The target is a DUF1330 domain-containing protein from Actinomycetota, with the sequence: MTGLNVESDPLAKLVTRAGDGAIIVVNLVRLQPGKEEAHQSYLDAVGPILARHGGLPSYAGESLGTLIGEEHWDRVAITHYPSTQALHNFVTDPEFVALAPLRHDALEAGVVHVFRAP

The starting design is a 92-residue minibinder: MSPADARASPGEQRALARRLINRIVELAREAYELAGLEVPDEREARRFLSRLSLSQLRWVRNFFRESVYILRQGGDPDFFEFFAKEYFEALA

Co-folded model of the target and the binder:
């Protein structure tokens, strides 16, 4: 499921586009049925790893539903990173990589969008 | 070192570092005050920051800029405290 893993080519493009700027990473997920607790356990395990790389959560929440469009997501997490290098260091951290099975077990689908922070 | 930093003279690099450090000290004071936490000693902070590369200084400036934004919007001070502590321990 390609939406659950970071691909190296897209990350290289982000580095070029972002320059020295901070970035905002939006993580949208759809859970496997009954996996709410498993996903929360994954998020709790990720927090300290994220912190060491300078990530800073600004919002996390559950979907109330879709107003426009046909796509549905169950949860969103919005995290600020000081740079694309920080994001790269996080996603390649062996402790983070080791959590991939736990993440994949909880998710049906996921996307990660990266935006320029003001 | 970014390509733009590599083009700057040593004097320009030192001037940029000083500007970044001054900005970080200002932003950090605001973030810690917003969080209701004791502001770190400025002399110790400047000593630590002086060891960092220009890229790292930009990352730290950005971290505190984002921290201030999040805290002004009602962000959890305990999250700021935890994430800041972990980040600076990793940089040390």
């Amino acid at each position: 499921m390609t939406g659950l893993n970071v691909e190296s080519d897209p990350l290289a493009k982000l580095v070029t586009r972002a320059g020295d700027g901070a970035i905002i990473v939006v993580n949208l997920v759809r859970l496997q049925p009954g996996k709410e607790e498993a996903h929360q356990s994954y998020l709790d395990a990720v927090g300290p790893i994220l912190a060491r790389h300078g990530g800073l959560p600004s919002y996390a929440g559950e979907s109330l539903g879709t107003l426009i469009g046909e796509e549905h997501w169950d949860r969103v997490a919005i995290t600020h990173y000081p740079s694309t290098q920080a994001l790269h260091n996080f996603v390649t951290d062996p402790e983070f990589v080791a959590l991939a099975p736990l993440r994949h077990d909880a998710l049906e689908a996921g996307v990660v969008h990266v935006f320029r922070a003001p | 070192m970014s390509p733009a930093d590599a083009r700057a003279s040593p004097g320009e690099q030192r001037a940029l570092a000083r500007r970044l450090i001054n900005r970080i000290v200002e932003l950090a004071r605001e973030a810690y005050e917003l969080a209701g936490l004791e502001v770190p000693d400025e002399r110790e902070a400047r000593r630590f920051l002086s060891r960092l590369s220009l890229s790292q200084l930009r990352w730290v400036r950005n971290f505190f800029r984002e921290s201030v934004y999040i805290l002004r919007q009602g962000g959890d001070p305990d999250f700021f405290e935890f994430f800041a502590k972990e980040y600076f321990e990793a940089l040390a």

The site on the target comprises a helical stretch from G47 to H53, the loop and strand running from G54 to S58, and a patch around H80, P82 and S83, joined by loop residues D20 to A22, A117 and P118. The binder meets it with helices 4 and 5. All structures here are generated by a model, and all effects on binding are predicted from them rather than measured.

The first variant carries S67A, at a helix 4 serine that only grazes target L56. It is predicted to be much the stronger binder. The alanine grazes L56 just as lightly, so contacts do not explain the gain, though its greater preference for a helix may. S67A enters the working design, the best sequence so far.

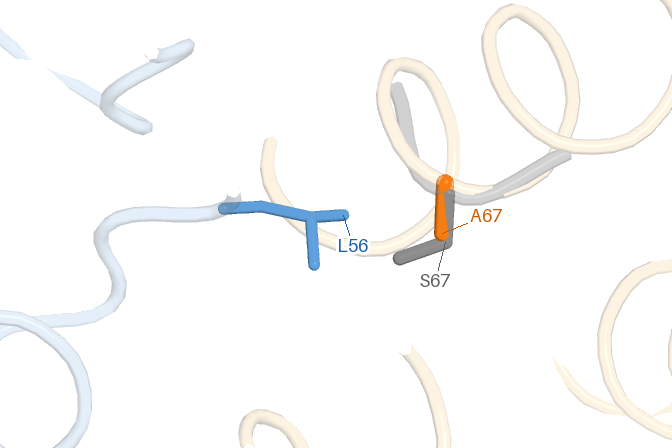
S67A beside target L56, with the old side chain in gray, the new one in orange and the target in blue. In every panel, a dashed line is a polar contact in that particular model; a bond that most other predictions lack is treated as absent in the text.

N62W and A67W come together. Binder N62 hydrogen-bonds to the backbone of target D20 and P82 and rests against A22 and P82, while binder A67 lies near L56. The modelled interface is far less stable. No reliable pose emerges; lost hydrogen bonds or crowding by either tryptophan could be responsible.

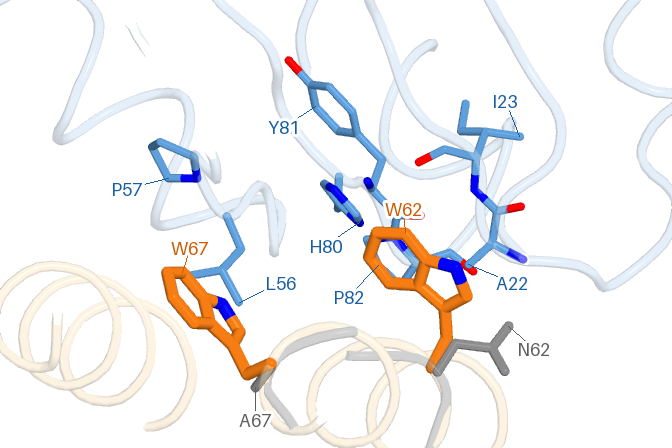
N62W and A67W laid onto the earlier pose, near target A22, L56, H80 and P82.

R65Q changes a binder residue with no steady contact, and its partner E86I changes one that rests on target A51. This variant is predicted to be a much weaker hit than the working design. It cannot be placed on the target with confidence. Position 86 is the likelier cause because it lies in the interface, but the mutations are not separated.

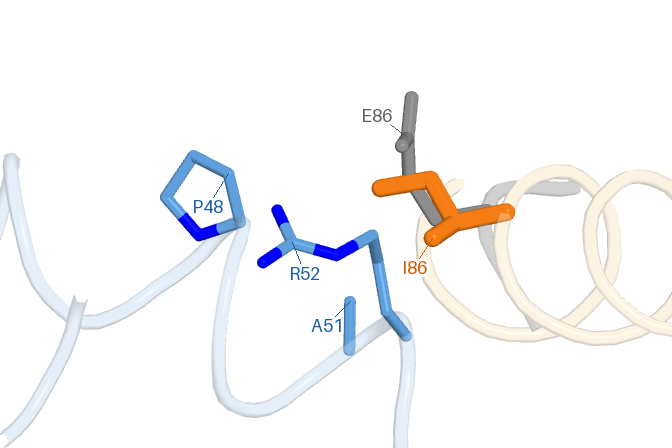
E86I laid onto the earlier pose, with target P48, A51 and R52.

E66L replaces a helix 4 glutamate that lies against target A22 and H80 and hydrogen-bonds to the histidine. Introducing it sharply lowers the predicted affinity. Leucine still touches both residues and adds target Y81, amid some shifts elsewhere, but cannot form the hydrogen bond. Nonpolar contact seems a poor substitute for that bond.

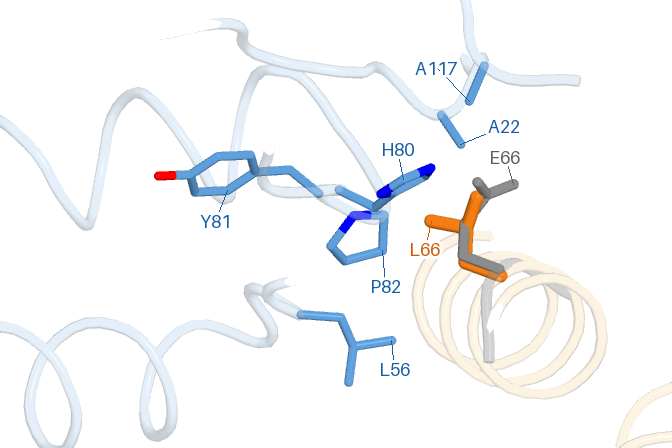
E66L among target A22, H80, Y81 and P82.

The next variant combines F63Y, at a ring that covers target G54 and L56, with A90G, at a helix 5 alanine touching target R52. The pair is computed to be very harmful to binding. The model finds no dependable pose. The added hydroxyl may fit poorly, or glycine may loosen the helix while giving up the contact with R52.

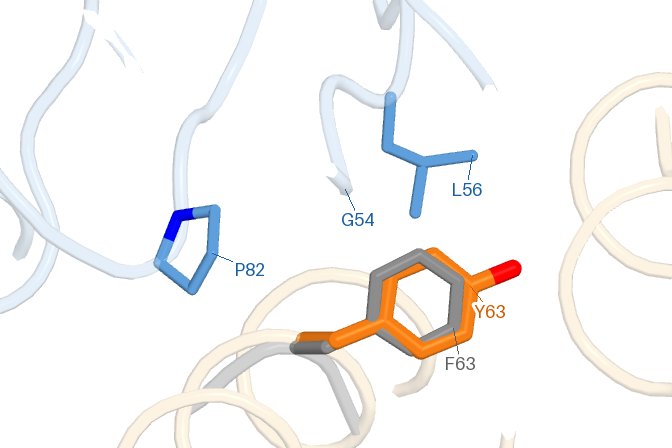
F63Y laid onto the earlier pose, with target G54, L56 and P82.

F83M alters a helix 5 phenylalanine that spreads across target G47, L50, A51, L56 and P57. It leaves a much weaker binder in the prediction. With no trustworthy pose, the cause is uncertain, though a long, flexible methionine may settle poorly where the flat ring sits.

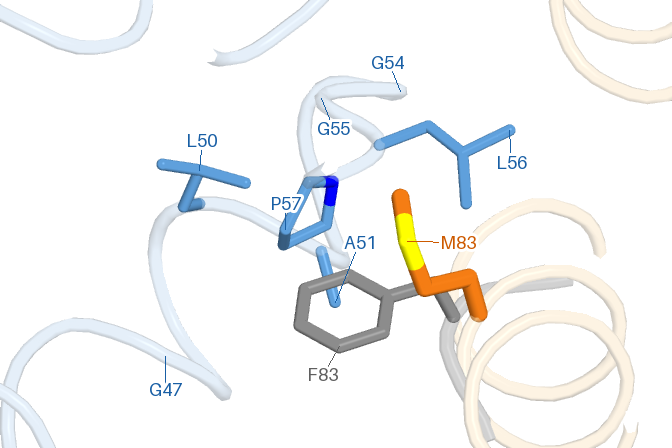
F83M laid onto the earlier pose, among target G47, L50, A51, L56 and P57.

A67L and I70L both fall in helix 4, where A67 skims target L56 and I70 meets target L56, S58 and H80. The variant is expected to bind about as strongly as the working design and is not kept. Binder L70 retains the same partners, and binder L67 and F80 now press on L56 as F83 leaves it. This hydrophobic patch appears to accept more than one arrangement.

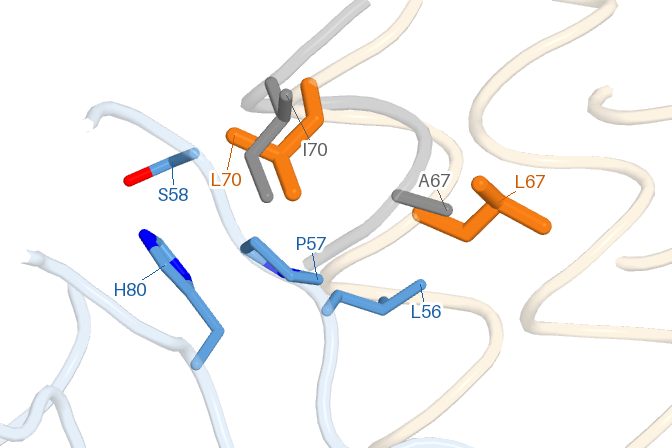
I70L and A67L with target L56, P57, S58 and H80.

W59H is paired with F83A. Binder W59 touches target P82 and Q85 and hydrogen-bonds to S83, while binder F83 spans the target surface from G47 to P57. The resulting interface is predicted to be more stable, and both mutations join the working design. Histidine keeps the hydrogen bond and sits against P82 and S83, whereas alanine reaches only L56. The contacts do not explain the gain, and neither mutation can be credited alone, but the large ring at binder position 83 is apparently dispensable in this setting.

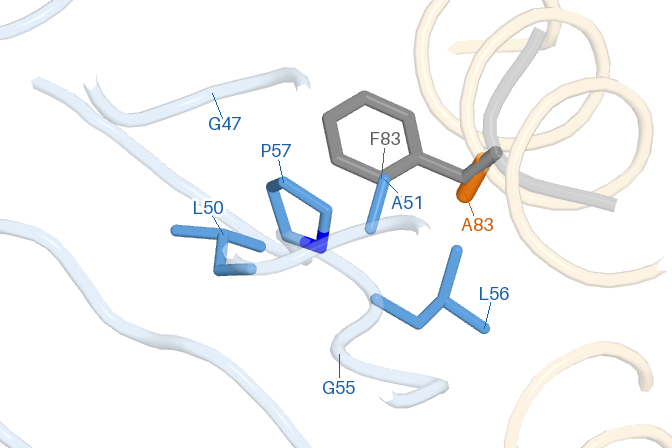
F83A among target G47, L50, A51, L56 and P57.

A8L, in a binder loop without steady target contact, accompanies H59D, at the histidine beside target P82 and S83. The variant is a stronger predicted hit and becomes the working design. Aspartate preserves the contact with P82 and the hydrogen bond to S83, while L8 makes no steady contact. A short polar side chain thus seems sufficient at 59, although the leucine may contribute indirectly.

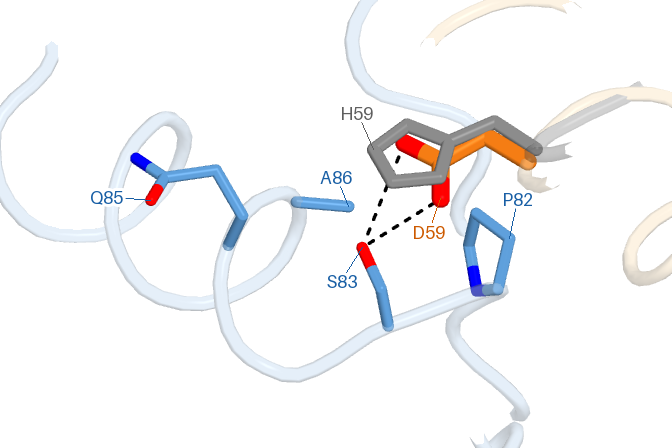
H59D beside target P82, S83, Q85 and A86.

E66P and A90S replace the glutamate bonded to target H80 and the alanine against target R52. Together they greatly reduce the computed affinity. Serine gains a hydrogen bond to the backbone of R52, but proline touches H80 without bonding to it, and binder Y69 and I70 both lose H80. Proline probably distorts helix 4 as well as removing a polar contact.

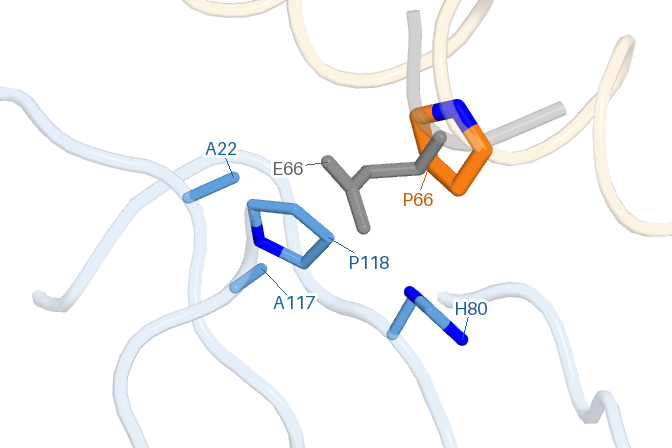
E66P with target A22, H80, A117 and P118.

F63Y now appears alone, at the ring over target G54 and L56. For predicted binding it is inconsequential, and phenylalanine stays. Tyrosine keeps both partners, although binder F79, F82 and A83 each lose a contact. This tolerance points to A90G in the earlier pairing, with the caveat that the working design has since changed.

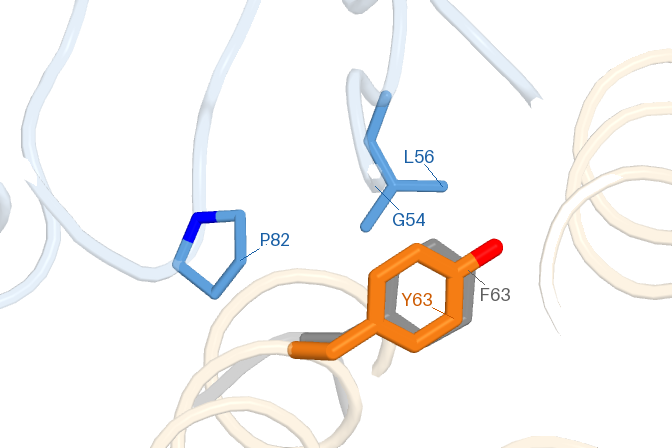
F63Y beside target G54, L56 and P82.

E66N and Y69T shorten two binder residues that meet target H80, the glutamate also touching A22 and the tyrosine P118. They leave a weaker binder in the model. Asparagine hydrogen-bonds to the backbone of target Y81 instead of to H80, and threonine only brushes P118. The loss of reach at either position could account for the decline.

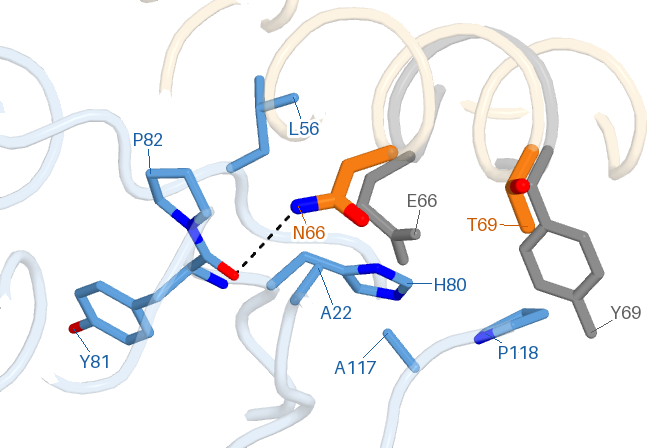
E66N and Y69T among target A22, H80, Y81 and P118.

I70A trims the isoleucine lying on target L56, S58 and H80, while E86Q neutralizes the glutamate against target A51 and R52. This variant is predicted to be by far the weaker binder. Alanine retains only a glancing contact with S58, and glutamine keeps A51 but loses R52. Both reduced hydrophobic burial and a lost attraction to the arginine are plausible causes.

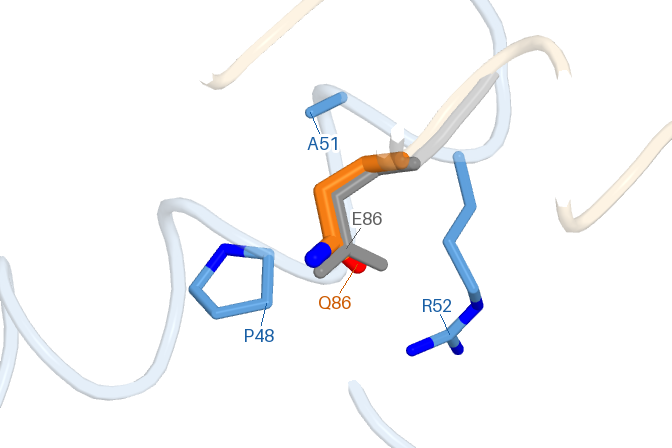
E86Q with target P48, A51 and R52.

Q13R, at a helix 2 position with no steady contact, is combined with E66R, at the hydrogen-bonding partner of target H80. The interface is expected to be less stable. R13 remains unengaged, while R66 touches target A22, H80 and A117 and bonds to the backbone of P118. The longer reach apparently fails to make up for the bond to H80.

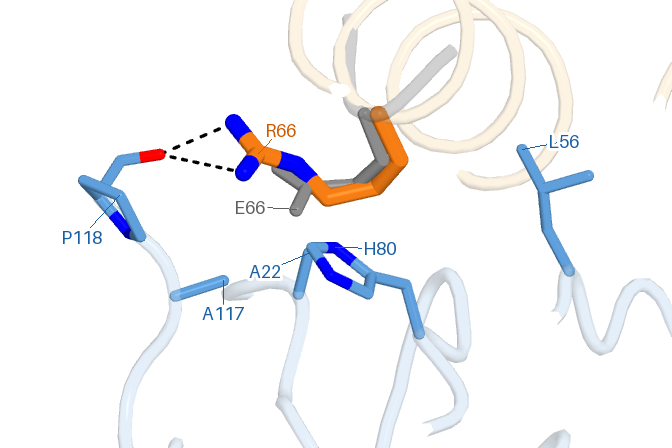
E66R among target A22, H80, A117 and P118.

F79Q replaces a helix 5 phenylalanine that leans on target P57. The variant is a comparable hit in the prediction and is not carried forward. Glutamine only skims L56 and P57, and binder A83 loses L56, which suggests that these contacts contribute little.

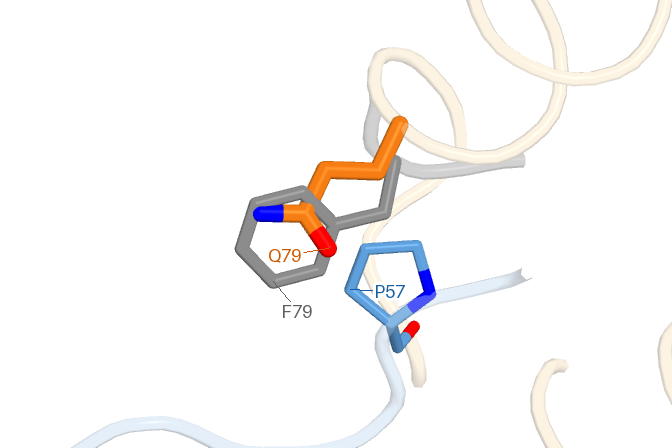
F79Q beside target P57.

D59V and E66R alter the binder residues that hydrogen-bond to target S83 and H80, respectively. Introducing them lowers the modelled affinity. Valine keeps target P82 but cannot bond to S83, and arginine again trades the bond to H80 for one to the backbone of P118. The recurrence casts suspicion on E66R, although neither variant isolates it.

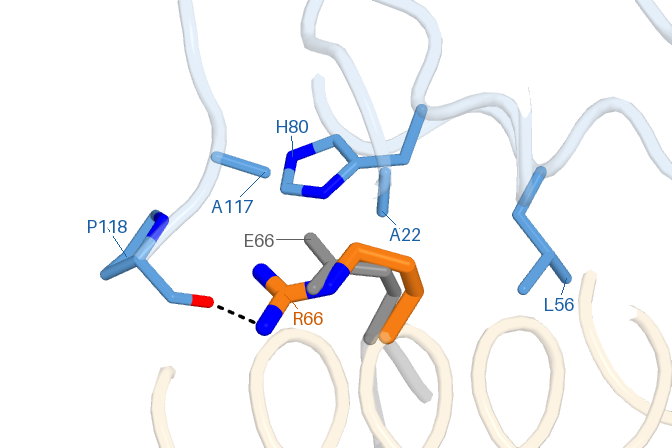
E66R with target A22, L56, H80, A117 and P118.

A15R and A45I lie in binder helices 2 and 3, where neither alanine makes steady contact with the target. Their computed effect on binding is negligible, and the working design is unchanged. Neither new side chain engages the target, which probably explains the indifference.

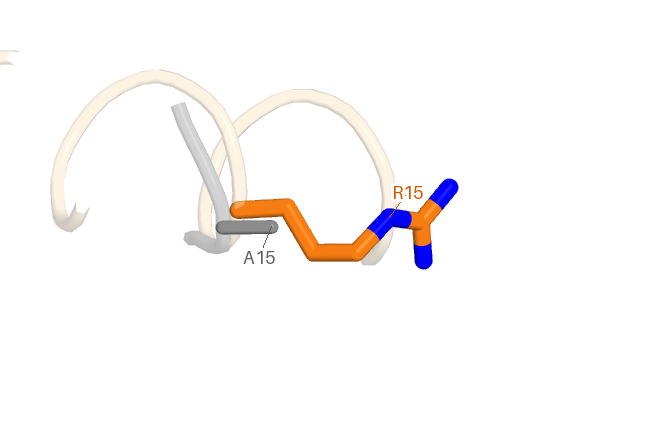
A15R, with no target residue close enough to be drawn.

The best design of the series carries A8L, W59D, S67A and F83A relative to the start. It has a confidently modelled interface and is predicted to bind far better than the starting design. Its sequence is: MSPADARLSPGEQRALARRLINRIVELAREAYELAGLEVPDEREARRFLSRLSLSQLRDVRNFFREAVYILRQGGDPDFFEFAAKEYFEALA

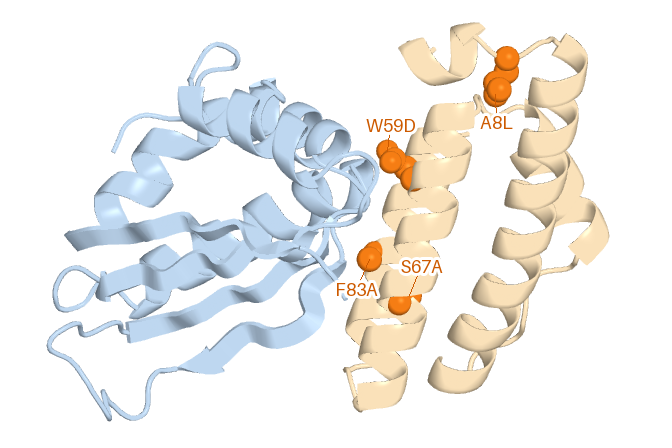
The final complex, with the target in pale blue, the binder in pale orange and the side chains that differ from the start as orange spheres.

The predictions favor a binder whose helix 4 combines specific hydrogen bonds with hydrophobic cover. The clearest preference is for glutamate at 66, bonded to target H80, since every variant that replaces it fares worse. Position 59 suits a side chain able to bond to target S83, and aspartate suffices. Alanine is much preferred to serine at 67. Around target L56, the favored designs place an aromatic ring at binder position 63 and a large aliphatic residue at 70. Paired mutations also argue, less directly, for keeping binder N62 against the backbone of target D20 and P82, and binder Y69 against target H80 and P118.

On helix 5, the predictions favor retaining E86 and A90 beside target R52, again on evidence from pairs. Binder position 79 tolerates glutamine, and 83 accepts alanine, at least alongside a change at 59. The predictions disfavor methionine at 83 and, in the combinations tried, tryptophans at 62 and 67, proline at 66, alanine at 70 and glycine at 90.